# Mutating a minibinder against HicA

The target is HicA from Mimasvirus.

Target sequence: MSVEKILSKMRQNKRDWSIQSLLTVARKLNIPFSNHRSSHYIFKYEGIIENLSIPENKKDIHPDYITKFLRFVDRVQELQSG

Starting minibinder: QLTDIEQDILYDFKNFLKDVEDMSEEEQKEQLKIRFNRFAKILDAEELEEFYNKYLAKGPFKDPKLLKEVFEEVIKKKEEEEN

The two are predicted to dock like this:
């Protein structure tokens, strides 16, 4: 599935997304990430000062974190187009 | 890139397998449905079927009949839904 299709679905409905969904988007956009002490993922990108921290859960990610992830991705895609 | 995504999905499935012997058959089926539905949110029907055949159909899960039953239910629903 294309990253644009995944992102469109996330923007339409921020519920019921897993950490695998975020990692898939990050890999497709070449966004580096790491797992910090097995408690959360840190997403970073060259040209963005503030890293994004997302808690690792066995359950779906809270929609507020999906909103934050989408904002981070918007910044990344702006830098990639520029 | 798809190889890296496949690794993340397999890691999640491997973690499920650690707990499978403590689950009833009904619990195993429910957990499989949850996971296949998660995979279906990031894989198209063709990609999901390819992943299943390549990594899961002959993999470590001890009840291949149950695995196939859940996969077929999820893939049928996904193919009926327009992406």

All structures and binding effects here are computed, so however plausible, they remain unmeasured predictions.

## 1. Asp4→Glu

Asp4, in the binder's first helix, lies against target Arg27 and forms a salt bridge with it. The mutant is classed as reducing predicted affinity. It has no reliable pose, and since glutamate keeps the charge, the contacts offer no explanation.

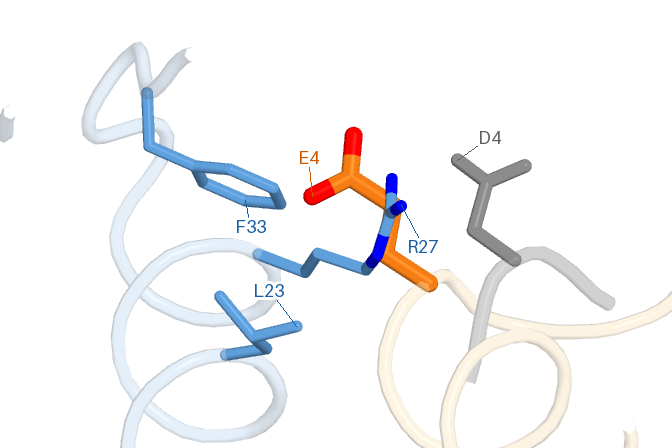
Asp4→Glu overlaid on the earlier pose near target Leu23, Arg27 and Phe33, with the old side chain gray, the new one orange and target residues blue. Throughout, dashed lines are the polar contacts of just the one model drawn; the description keeps to bonds found in a majority of the models.

## 2. Ile5→Leu

Neighbouring binder residue Ile5 rests on target Thr24. Modelled with HicA, the Ile5→Leu mutant appears to bind more weakly. Its placement is uncertain. Leucine is similarly hydrophobic but branches farther from the backbone, so shape may matter here.

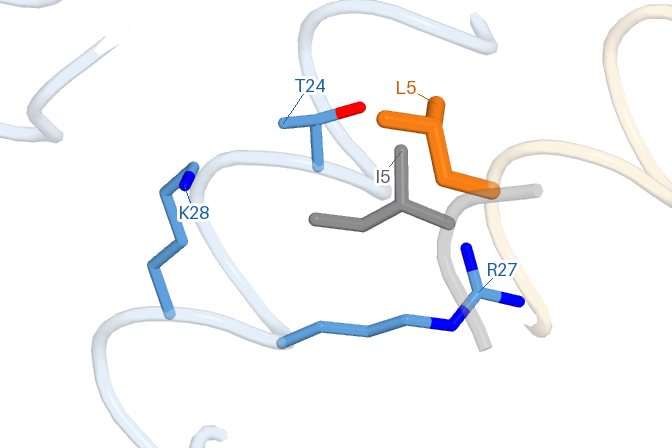
Ile5→Leu with target Thr24, Arg27 and Lys28.

## 3. Ile34→His

Ile34, in the binder's second helix, makes no lasting target contact. With Ile34→His applied, predicted binding is greatly enhanced, and this becomes the working design.

His34 meets target Asp16 and hydrogen-bonds to Asp60. Binder Arg38 also gains contact with Asp16, while losing its hydrogen bond to the target's Lys58 backbone. A polar ring probably suits these acidic loop residues better than a hydrocarbon does.

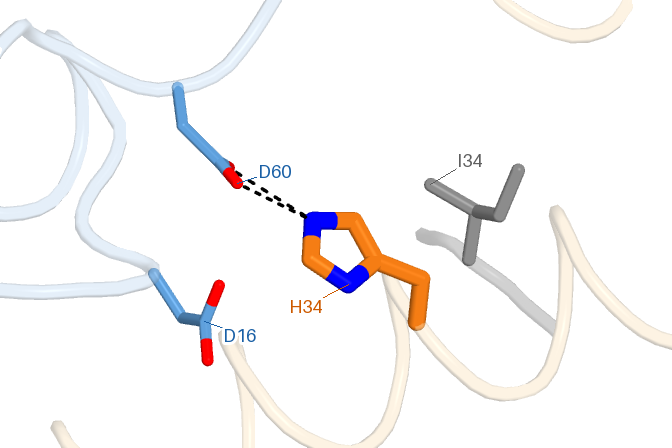
Ile34→His with target Asp16 and Asp60.

## 4. Ile5→Asp

This mutation replaces the binder isoleucine that sits on target Thr24. When it enters the working design, predicted binding declines sharply. No dependable pose emerges. Aspartate offers less nonpolar surface and, like leucine, lacks isoleucine's branching, which may spoil the fit.

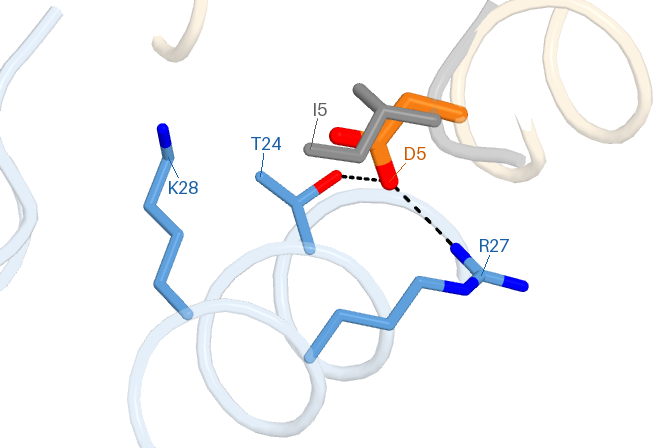
Ile5→Asp with target Thr24, Arg27 and Lys28.

## 5. Arg38→Gln

Arg38, in binder helix 2, touches target Asp16 and Ser18 and forms a salt bridge with Asp60. When Arg38→Gln is modelled, the complex is stabilized, so the mutation is kept.

Gln38 still touches Asp16 and hydrogen-bonds to both its backbone and Asp60. Binder Ile5 and Asp8 also settle against target Arg27. A neutral amide that links both loop residues may be worth more than the lost charge pair.

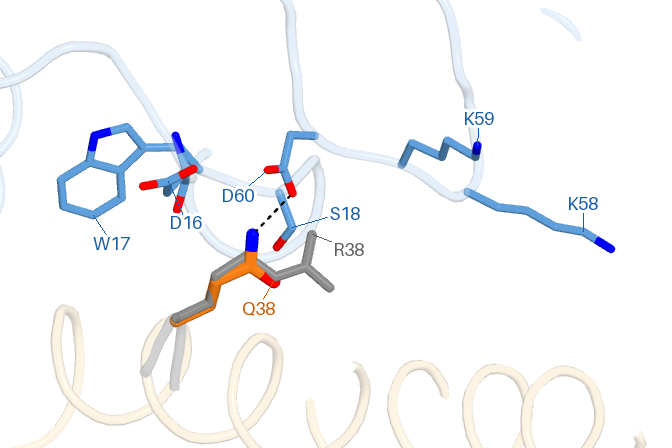
Arg38→Gln with target Asp16, Trp17, Ser18, Lys58 and Asp60.

## 6. Glu47→Arg/Lys78→Gly

Glu47, in binder helix 3, hydrogen-bonds to the backbone of target Met1, which Lys78 in helix 4 only grazes. This mutant falls in the predicted affinity-reducing class.

Neither new residue holds a target contact. Binder Asp44 picks up a bond to the Met1 backbone, but binder Asp8 stops packing against target Arg27, and binder Lys41 loses a bond to the target's Arg15 backbone. Losing glutamate's hydrogen-bond acceptor may hurt, though glycine could also loosen helix 4.

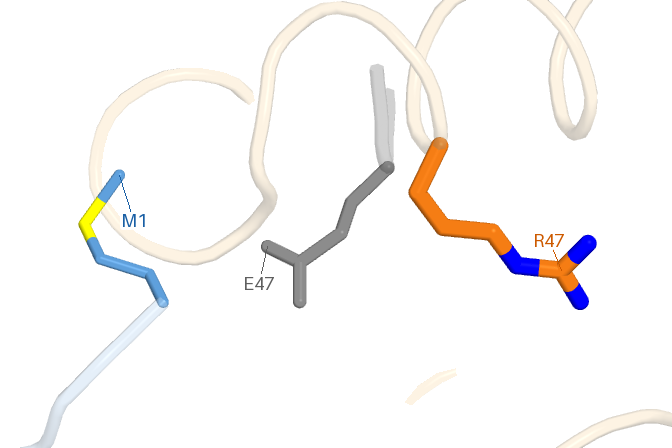
Glu47→Arg with target Met1.

## 7. Ile9→Leu/Leu43→Met

Ile9, in binder helix 1, lies against target Gln20, while the binder's loop residue Leu43 brushes target Met1. In the modelled complex, this mutant looks a much weaker binder.

Both replacements keep those contacts, but packing is lost elsewhere: binder Ile5, Asp8 and Gln38 slip from target Lys28, Arg27 and Asp16, respectively. The helices may shift subtly, though neither mutation can be singled out.

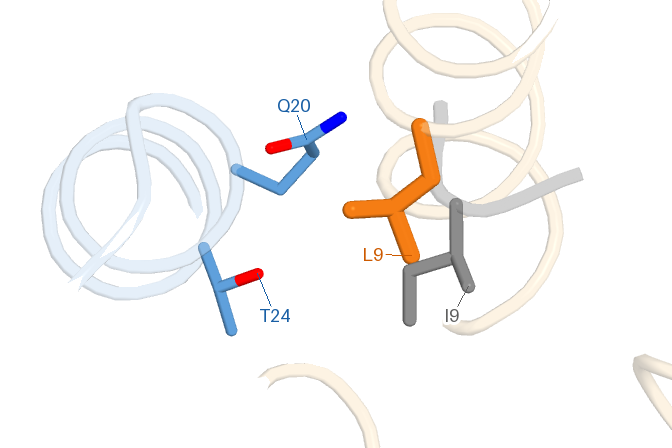
Ile9→Leu with target Gln20 and Thr24.

## 8. Gln38→Ser/Ile42→Trp

Binder Gln38 links target Asp16 and Asp60, and Ile42, on the same helix, nestles among target Ile6, Ser21 and Thr24. With both mutations applied, binding is expected to be greatly reduced. The mutant cannot be placed with confidence. Serine may be too short, tryptophan too bulky, or both.

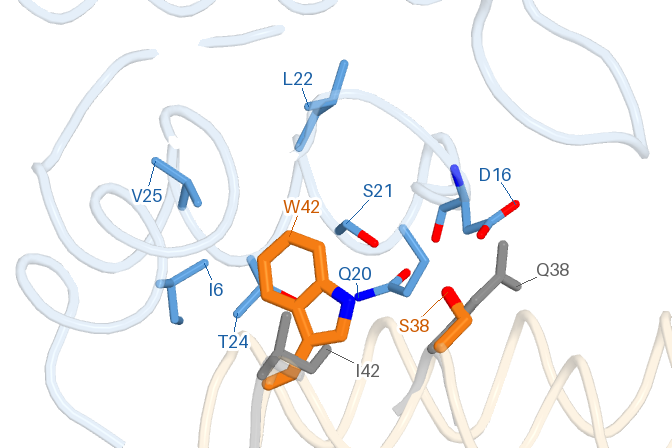
Gln38→Ser/Ile42→Trp overlaid on the earlier pose near target Ile6, Asp16, Ser21 and Thr24.

## 9. Arg35→Leu/Gln38→Asn

Arg35, in binder helix 2, skims target Ser18 and Lys58, close to Gln38's hydrogen bonds with target Asp16 and Asp60. When this pair is introduced, computed binding falls steeply. No trustworthy pose is found. Asparagine keeps the amide but may lack the reach, and leucine in polar surroundings could also contribute.

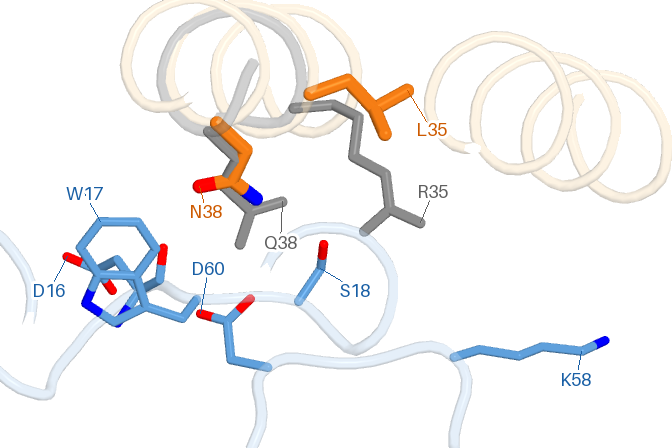
Arg35→Leu/Gln38→Asn overlaid on the earlier pose near target Asp16, Ser18, Lys58 and Asp60.

## 10. Asp4→Glu/Asp44→Glu

Binder Asp4 pairs with target Arg27, while Asp44, in a binder loop, has only glancing contact with target Met1. Modelling this mutant gives a more stable complex, and both mutations join the working design.

Glu4 preserves the Arg27 contacts. Glu44 leans on Met1 and forms a new salt bridge with target Lys5, plausibly through its extra length. Asp4→Glu alone fared worse earlier, which makes that bridge a tempting explanation, but the background has changed and Asp44→Glu is not tested alone.

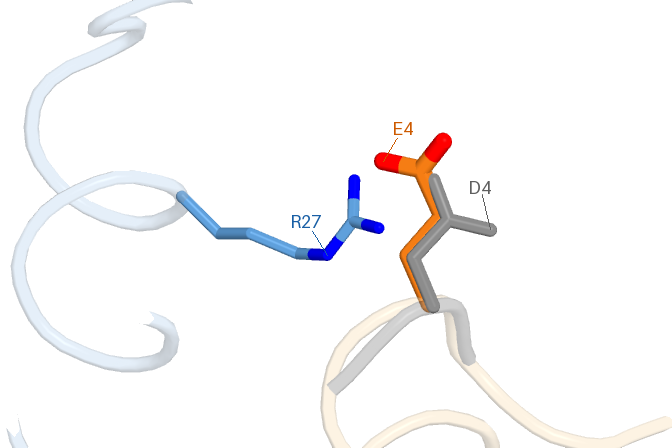
Asp4→Glu with target Arg27.

## 11. Glu47→Leu

Binder Glu47 hydrogen-bonds to the target's Met1 backbone. The mutant is classified as lowering predicted affinity. Leu47 makes no stable contact, and binder Lys78 now sits near the like-charged target Lys9. Together with the Arg47 mutant, this suggests that the position benefits from a hydrogen-bond acceptor.

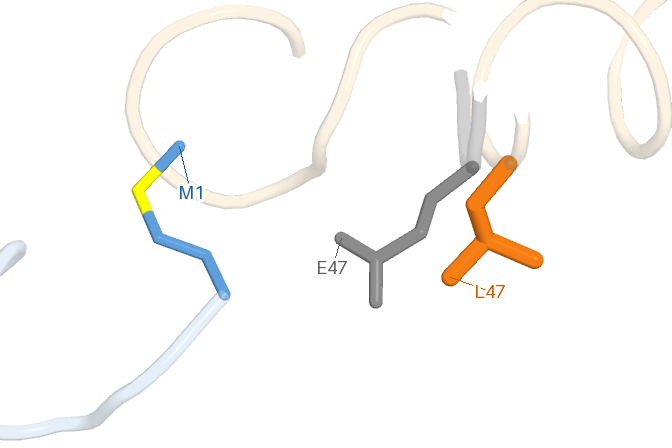
Glu47→Leu with target Met1.

## 12. Glu4→Lys

Binder Glu4 rests on target Arg27, forming a salt bridge. Modelled with the target, the Glu4→Lys mutant seems about as good a binder, and the working design retains Glu4. Lys4 still lies along Arg27 despite their like charges, so this salt bridge probably contributes little.

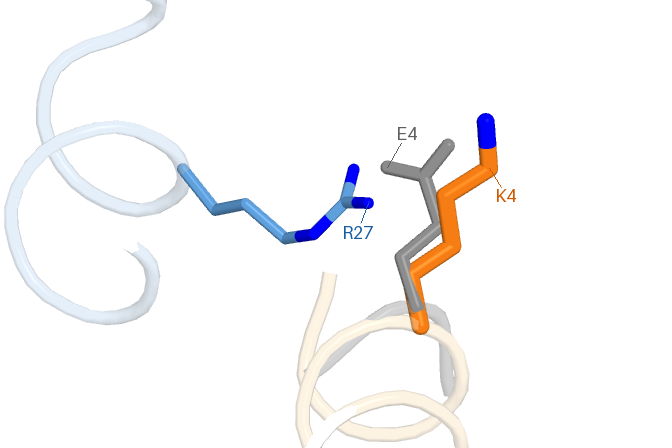
Glu4→Lys with target Arg27.

## 13. Gln38→Phe

Binder Gln38 hydrogen-bonds to target Asp60 and the Asp16 backbone. With Gln38→Phe applied, predicted binding is severely reduced. The pose becomes unreliable, probably because a bulky, nonpolar ring can replace neither bond.

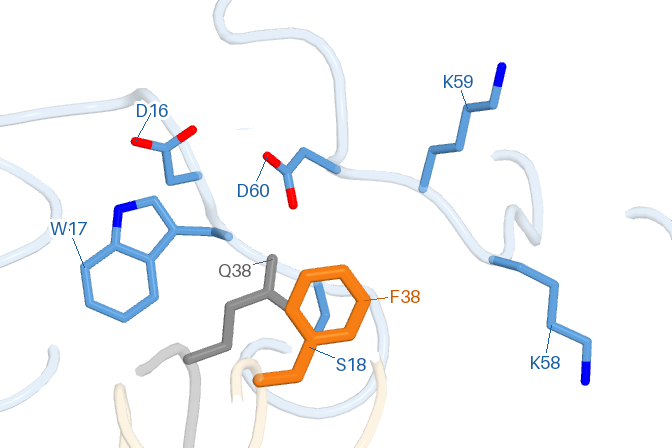
Gln38→Phe with target Asp16, Trp17, Ser18, Lys58 and Asp60.

## 14. Gln38→Leu

Here leucine replaces the same binder link between target Asp16 and Asp60. On its introduction, predicted binding drops heavily. Again there is no convincing pose. Leucine is close to glutamine in size, which points to missing polarity more than crowding.

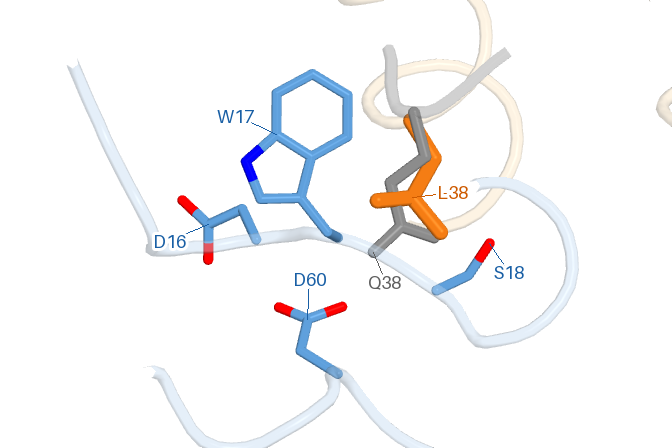
Gln38→Leu with target Asp16, Trp17, Ser18 and Asp60.

## 15. Asp8→Trp/Ile42→Gly

Asp8, in binder helix 1, touches and salt-bridges target Arg27, while binder Ile42 fits against target Ile6, Ser21 and Thr24. When this mutant is modelled, the complex is strongly destabilized. Its binding position is unresolved. Tryptophan removes a charge pair, while glycine strips away packing and may weaken helix 2, so either could be responsible.

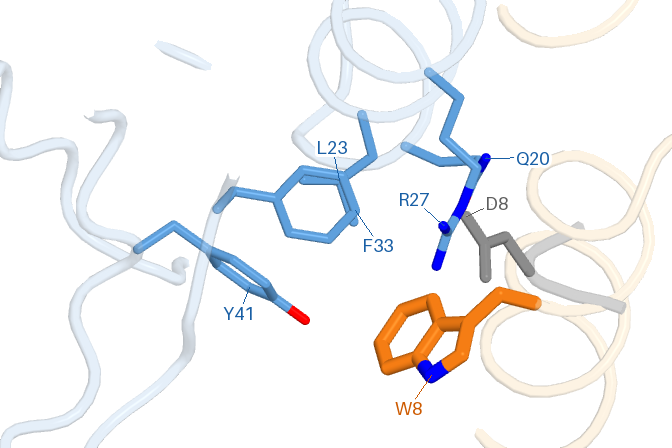
Asp8→Trp overlaid on the earlier pose near target Gln20, Leu23, Arg27 and Phe33.

## 16. Phe39→Tyr/Leu43→Met

Phe39, in binder helix 2, lightly touches target Gln20, as binder Leu43 does target Met1. The mutant is classed as enhancing predicted affinity and becomes the working design.

Both contacts remain marginal, so they do not explain the gain. Leu43→Met also appeared in the much poorer mutant with Ile9→Leu, and its own effect remains unknown.

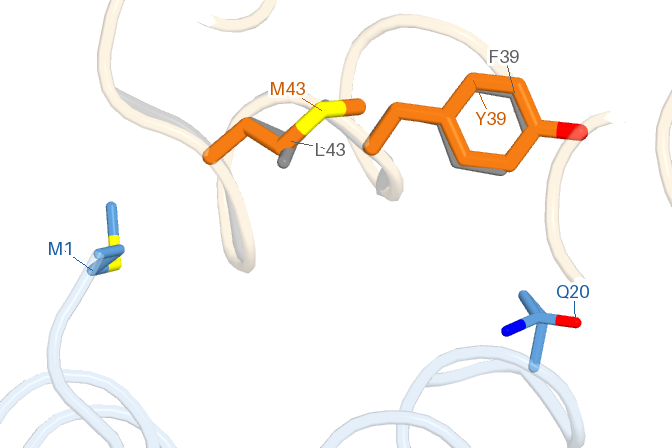
Phe39→Tyr/Leu43→Met with target Gln20 and Met1.

## What HicA wants from a binder

The best design carries Asp4→Glu/Ile34→His/Arg38→Gln/Phe39→Tyr/Leu43→Met/Asp44→Glu. It has a confidently modelled interface and is predicted to bind far better than the starting minibinder.

Final sequence: QLTEIEQDILYDFKNFLKDVEDMSEEEQKEQLKHRFNQYAKIMEAEELEEFYNKYLAKGPFKDPKLLKEVFEEVIKKKEEEEN

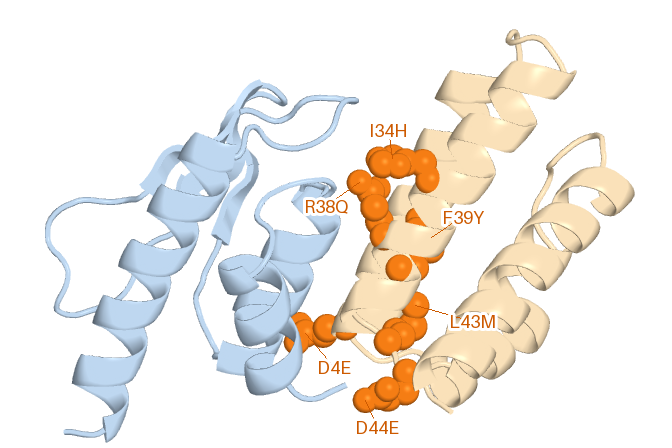
The final complex, with the target pale blue, the binder pale orange and the changed side chains as orange spheres.

The predictions favor polar side chains facing target Asp16 and Asp60: histidine at binder position 34 and glutamine at 38, each supported by a single mutation. Nearby, binder Lys41 bonds to the target's Arg15 and Asp16 backbone, and binder Asp19 pairs with target Lys58.

Against the target's helices, they favor keeping binder Ile5 and Ile42 around Thr24, Ile9 on Gln20, and Asp8 paired with Arg27, although only Ile5 is tested alone. Binder position 4 tolerates either charge. At the target's N-terminus, they favor acidic binder residues, with Glu47 bonding to the Met1 backbone and, less certainly, Glu44 reaching Lys5.

They argue against nonpolar side chains at binder position 38, leucine or aspartate at 5, and loss of the acceptor at 47. Paired mutations also caution against shortening residue 38 or drastically resizing residue 42.